Reviewing a minibinder against a CinA C-terminal domain

The binder covers an exposed strand edge and a neighboring helix on a CinA C-terminal domain-containing protein from Eubacteriales, a surface of hydrophobic patches bordered by charges. The binder's first helix lies against the target helix, while its third strand pairs with the strand edge.

Target sequence: MNIEEKVVKKLNEKNMLLTTAESCTAGMIASAIVNVSGASNVFHQGYITYCDEAKNSMLNVKKETLKLYKAVSPQTACEMALGALSITDADIAVSVTGVAGPSMEDGKPVGLVYIGVASKRASGYAATFDETSRITDVKKYEEVYQHCKDQEVLYAVDNNIVIVRKNMFEGDRGAIREKACKEALDMIYTYIKAVDIY

Starting binder: SMSAKEARDLARYIRIGVAQADSKEEIRNLAKLARERGFKADLTIEDYPNGTREVFLDLVYELESGEKLPFSAYVRRKVQ

All structures and binding changes here come from computational prediction, not measurement. The binder has 80 residues, and every residue numbered above 100 belongs to the target. Each design is made from, and compared with, the best so far, called the template.

Design 1. Taken alone, the Y74K variant is predicted to bind much less tightly than the template. The tyrosine, on the pairing strand, rests against K140, V144 and V157. Lysine keeps the backbone hydrogen bonds but packs only on Y155, and the pose shifts, suggesting that the broad ring helps seat the strand.

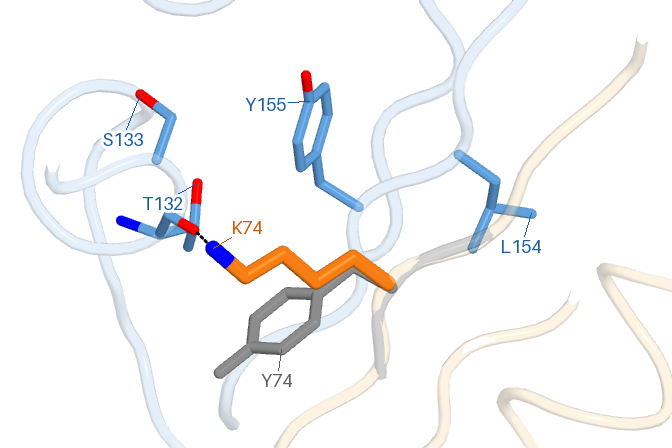
Y74K near L154 and Y155, with the old binder laid onto the new pose (old side chain gray, new orange, target residues blue). Dashes in these pictures mark polar contacts in a single prediction; only those that persist from model to model count as bonds in the text.

Design 2. Y13I+I16L+S72A is predicted to be unfavorable for binding. On the helix, I13 keeps the tyrosine's partners, A194 and I197, while L16 adds L154 and I161. On the strand, A72 gives up the serine's hydrogen bond to D150 and its packing on V153. The cost cannot be assigned to one swap.

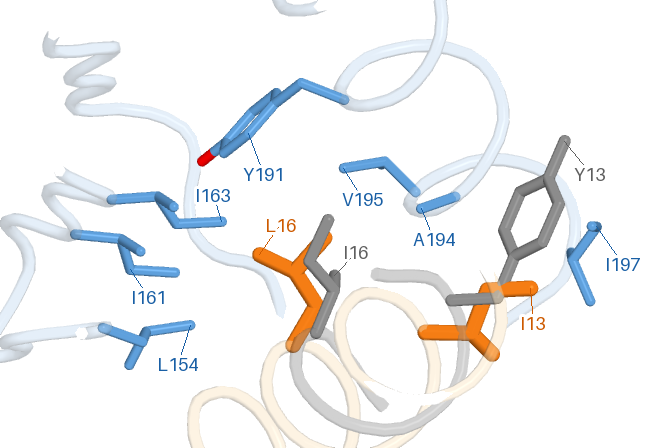
Y13I and I16L among L154, I161, I163, Y191, A194 and I197.

Design 3. With Y13L+R15E, predicted binding is greatly diminished. No reliable pose emerges, so the new contacts are unknown. In the template, Y13 lies on A194 and I197, and R15 forms a salt bridge with E152. Glutamate there would face a like charge, a plausible but unisolated cause.

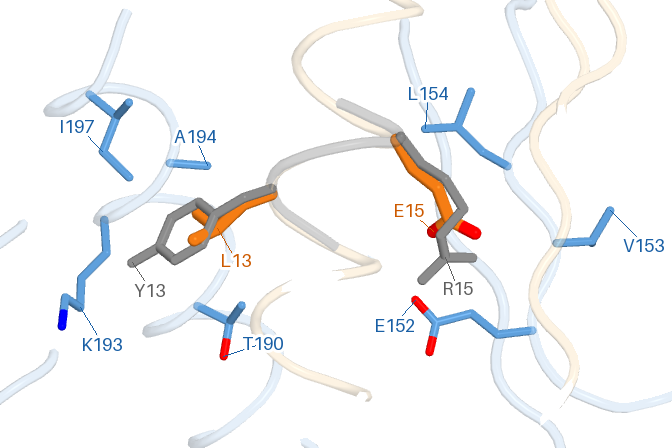
Y13L and R15E with E152, L154, A194 and I197.

Design 4. L69E+P70R is expected to leave the binder better able to bind. L69, on the pairing strand, has no steady contact, whereas glutamate hydrogen-bonds to Q151. R70 keeps the proline's packing on D150 but not on Q151. Polar side chains may suit this polar loop, and both swaps enter the template.

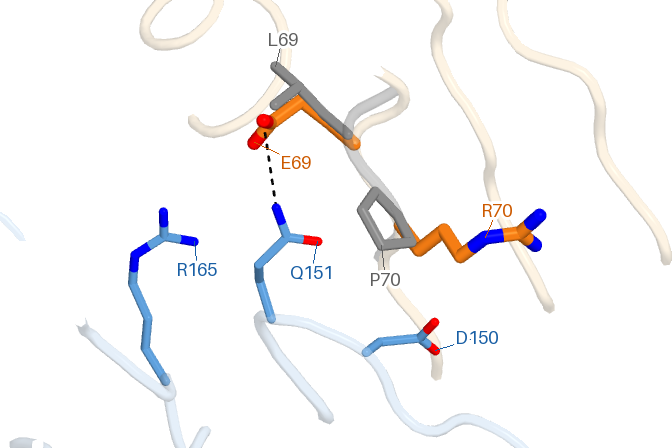
L69E and P70R near D150, Q151 and R165.

Design 5. Upon I16P+A19R+R70Q, the complex is predicted to form far less readily. The variant cannot be placed with confidence. In the template, I16 nestles among I163, Y191, A194 and V195, A19 meets I161, and R70 touches D150. Proline probably disrupts the helix, and arginine would bring bulk and charge to a hydrophobic spot.

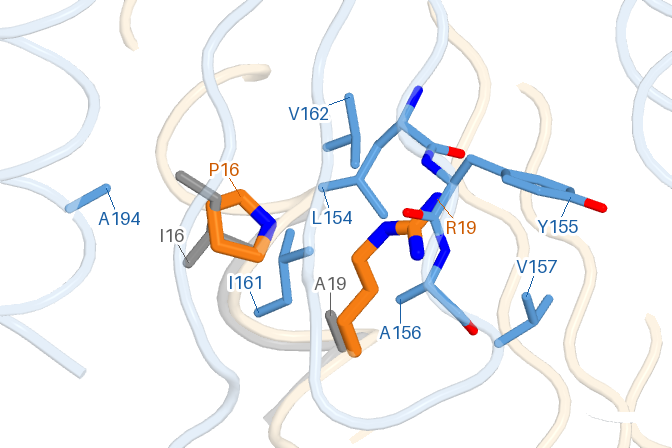
I16P and A19R near L154, I161 and A194, with the variant laid onto the earlier pose.

Design 6. The R76L variant is predicted to bind more tightly than the template. Arginine at this end of the strand touches V157 but lies near the like charge of K140. Leucine keeps V157 and the backbone pairing with A156, adding packing on F129 and a backbone hydrogen bond to R121. Less repulsion and better hydrophobic contact probably both help. R76L is carried forward.

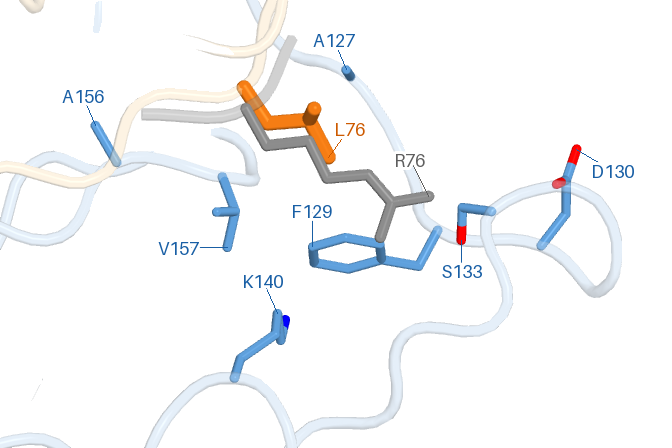
R76L near F129, K140, A156 and V157.

Design 7. Y13L+Q20P is computed to be strongly unfavorable for binding. L13 extends its reach from A194 to I197 and Y198. However, Q20's hydrogen bonds to the A194 and D196 backbone disappear, and proline packs on Y125 instead. Proline may also distort the binder helix.

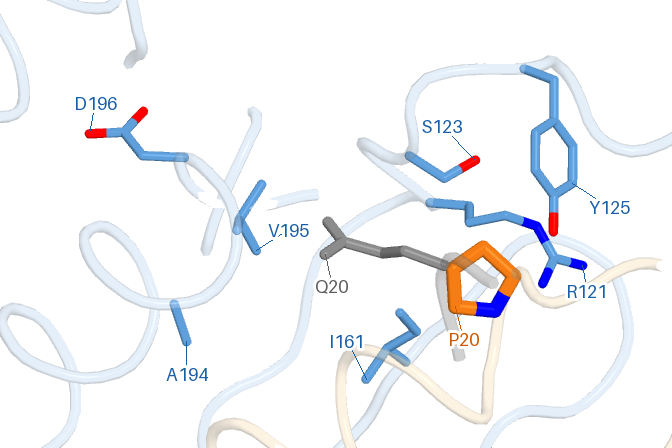
Q20P near Y125, A194, V195 and D196.

Design 8. For R8H+I16W, modelled binding falls sharply. Histidine only grazes R165 and lacks R8's salt bridges to E183 and D186. Tryptophan keeps Y191 and V195 and reaches Y198, but leaves I163 and A194. Lost charge pairing, an oversized ring or both could be responsible.

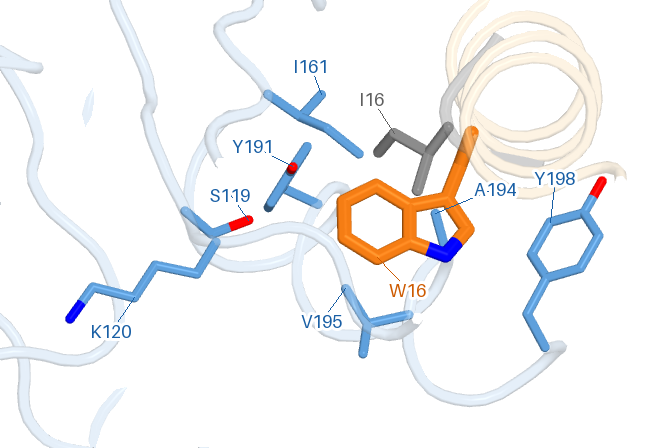
I16W near Y191, A194, V195 and Y198.

Design 9. Q20E+R70P+S72A is predicted to leave the binder about as able to bind. E20 moves from the A194 to D196 stretch toward R121, hydrogen-bonding with A122 and S123. P70 loses the backbone bond to E152, and A72 trades C148 for V153. Gains may offset losses, and the template stands.

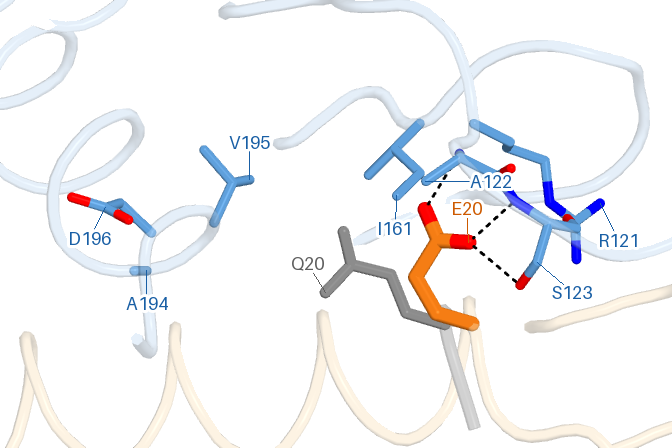
Q20E with R121, A122, S123, A194 and D196.

Design 10. Upon D58G+E69L+Y74R, the modelled complex forms far less readily. Position 58 has no steady contact either way. L69 forfeits the salt bridge that E69 now makes with R165, and R74 retains backbone pairing without the ring's packing on V144, Y155 and V157. As in design 1, a flexible cation seems a poor substitute for tyrosine.

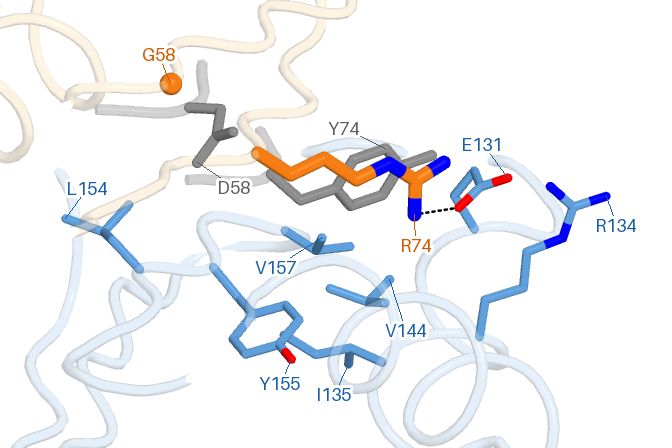
Y74R and D58G, with V144, Y155 and V157 among the target residues.

Design 11. The D22V+L76Y variant is expected to bind less tightly than the template. Valine abandons the hydrogen bond and packing between the binder's loop and Y125. Y76 meets S133 in place of F129 and V157, and loses the bond to R121. Either change could account for the decline.

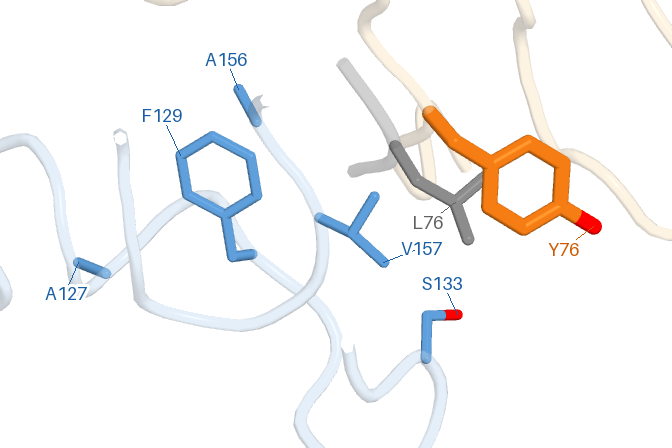
L76Y near F129, S133 and V157.

Design 12. R15M+F71S+S72A is predicted to be favorable for binding. Methionine surrenders the salt bridge to E152 but packs on E152 and L154, and A19 also reaches L154. S71 still touches E152, while A72 leaves C148 and keeps its backbone bonds. Closer hydrophobic cover of L154 may help, though no swap is isolated. All three join the template.

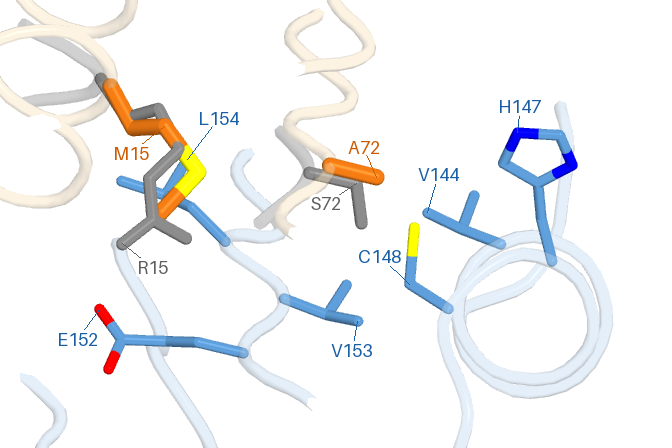
R15M and S72A near C148, E152 and L154.

Design 13. With D58P, computed binding is diminished. The second strand loses its hydrogen bond to H147, and distant Q20 lets go of A194, V195 and D196. Proline lacks a backbone NH, so a disturbed strand may matter more than the missing side-chain bond.

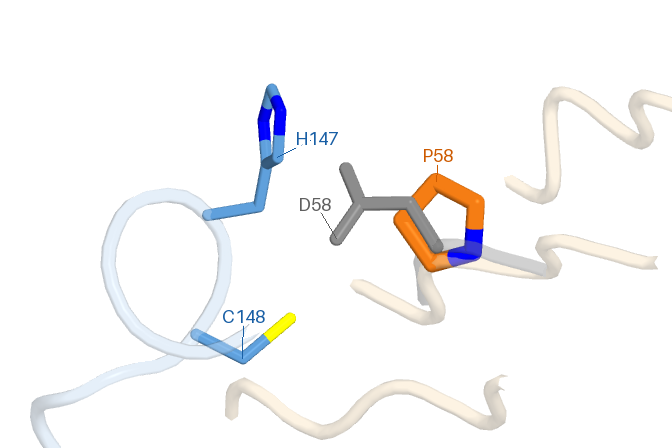
D58P beside H147 and C148.

Design 14. R12K+R77V is expected to leave the binder much less able to bind. Lysine preserves the helix's salt bridge to E152 but loses packing on M187 and the hydrogen bond to T190. V77 moves from Y125 to R121, and Q20's contacts lapse here too. Arginine's broader head may be needed at 12, though the swaps are not separated.

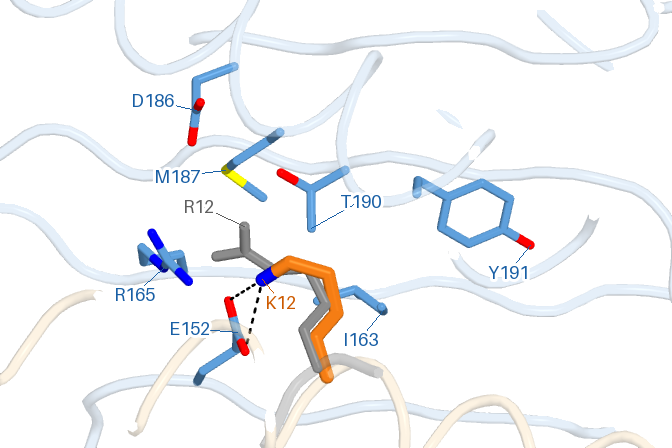
R12K among E152, I163, M187 and T190.

Design 15. Upon L76N, the complex is predicted to form less readily. Asparagine keeps the A156 pairing but loses the bond to R121 and leucine's packing, now on V138 and V157. Q20 again disengages. This single swap supports a hydrophobic preference at 76.

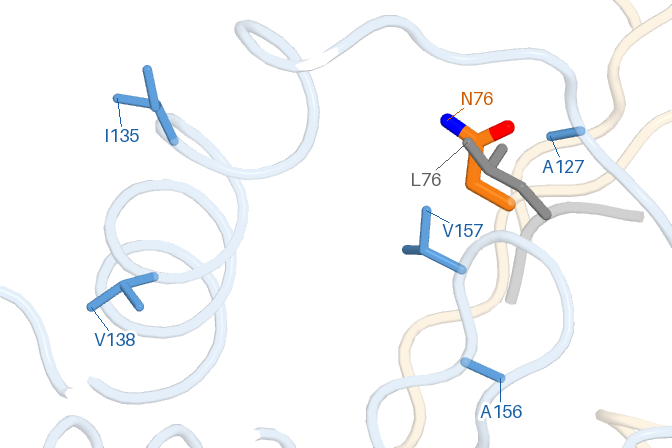
L76N near V138, A156 and V157.

Design 16. By itself, V75I is predicted to bind less tightly than the template. The larger strand residue keeps A156 and adds L154, so local contacts do not explain the decline. Q20's contacts are lost once more, perhaps reflecting a small shift of the helix.

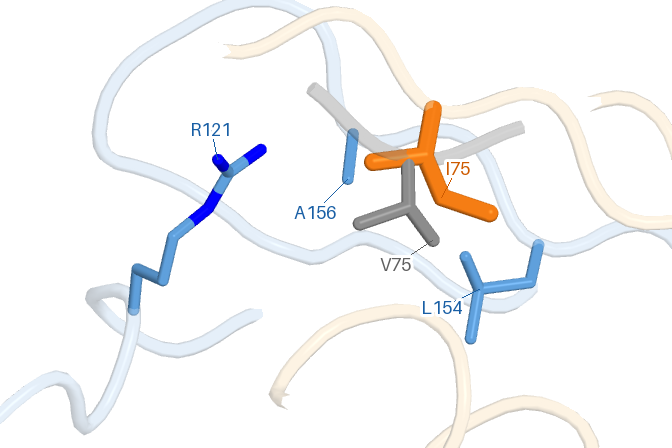
V75I near R121, L154 and A156.

Design 17. S71Y+L76N is computed to be unfavorable for binding. Y71 touches E152 just as serine does. N76 retains the R121 bond this time but still lacks packing on V138 and V157, pointing to that packing as leucine's likely advantage.

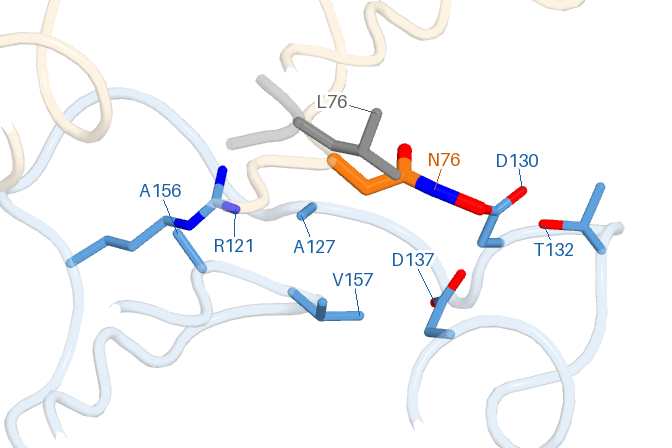
L76N with R121, A156 and V157.

Design 18. With D58S+R77M, predicted binding is essentially preserved. Serine drops the hydrogen bond to H147, and methionine only brushes R121, Y125 and A127 where arginine packs on Y125. Both original contacts appear dispensable, and the template stays.

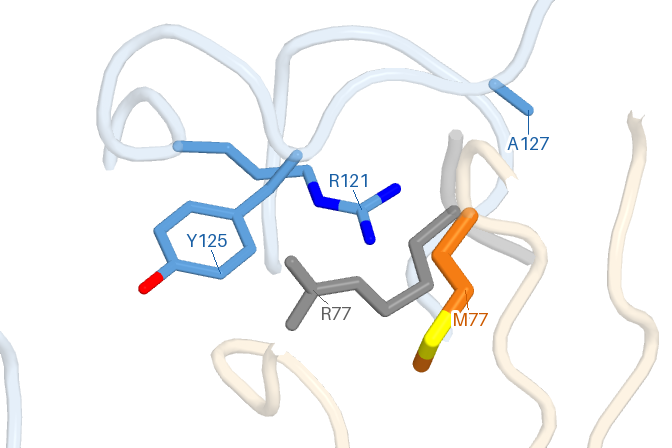
R77M near R121, Y125 and A127.

The best overall is design 12, carrying R15M+L69E+P70R+F71S+S72A+R76L. It is predicted to bind far better than the starting binder, with a confidently modelled interface.

Final binder: SMSAKEARDLARYIMIGVAQADSKEEIRNLAKLARERGFKADLTIEDYPNGTREVFLDLVYELESGEKERSAAYVLRKVQ

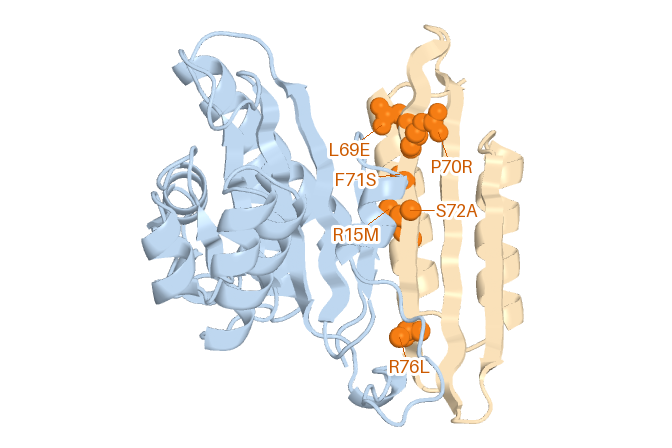
The final complex, with the target pale blue, the binder pale orange and side chains changed from the start as orange spheres.

The predictions favor a binder strand that pairs with E152, L154 and A156, carrying tyrosine at 74 over V144, Y155 and V157, valine at 75, and leucine at 76 against V138 and V157. Single swaps give these three side chains the firmest support. Evidence from combined swaps favors glutamate at 69 near Q151 and R165, and accepts small residues at 71 and 72.

On the helix, the favored arrangement is a hydrophobic face of M15, I16 and A19 over L154, I161, I163 and Y191. It is flanked by R8 and R12, which pair with E183, D186 and E152, and by a hydrogen-bonding side chain at 20. Positions 58 and 77 appear to allow some variation. The predictions argue against cations at 74, arginine or asparagine at 76 and proline at 58, and, less directly, against tyrosine at 76, an acid at 15, tryptophan at 16 and proline in the helix.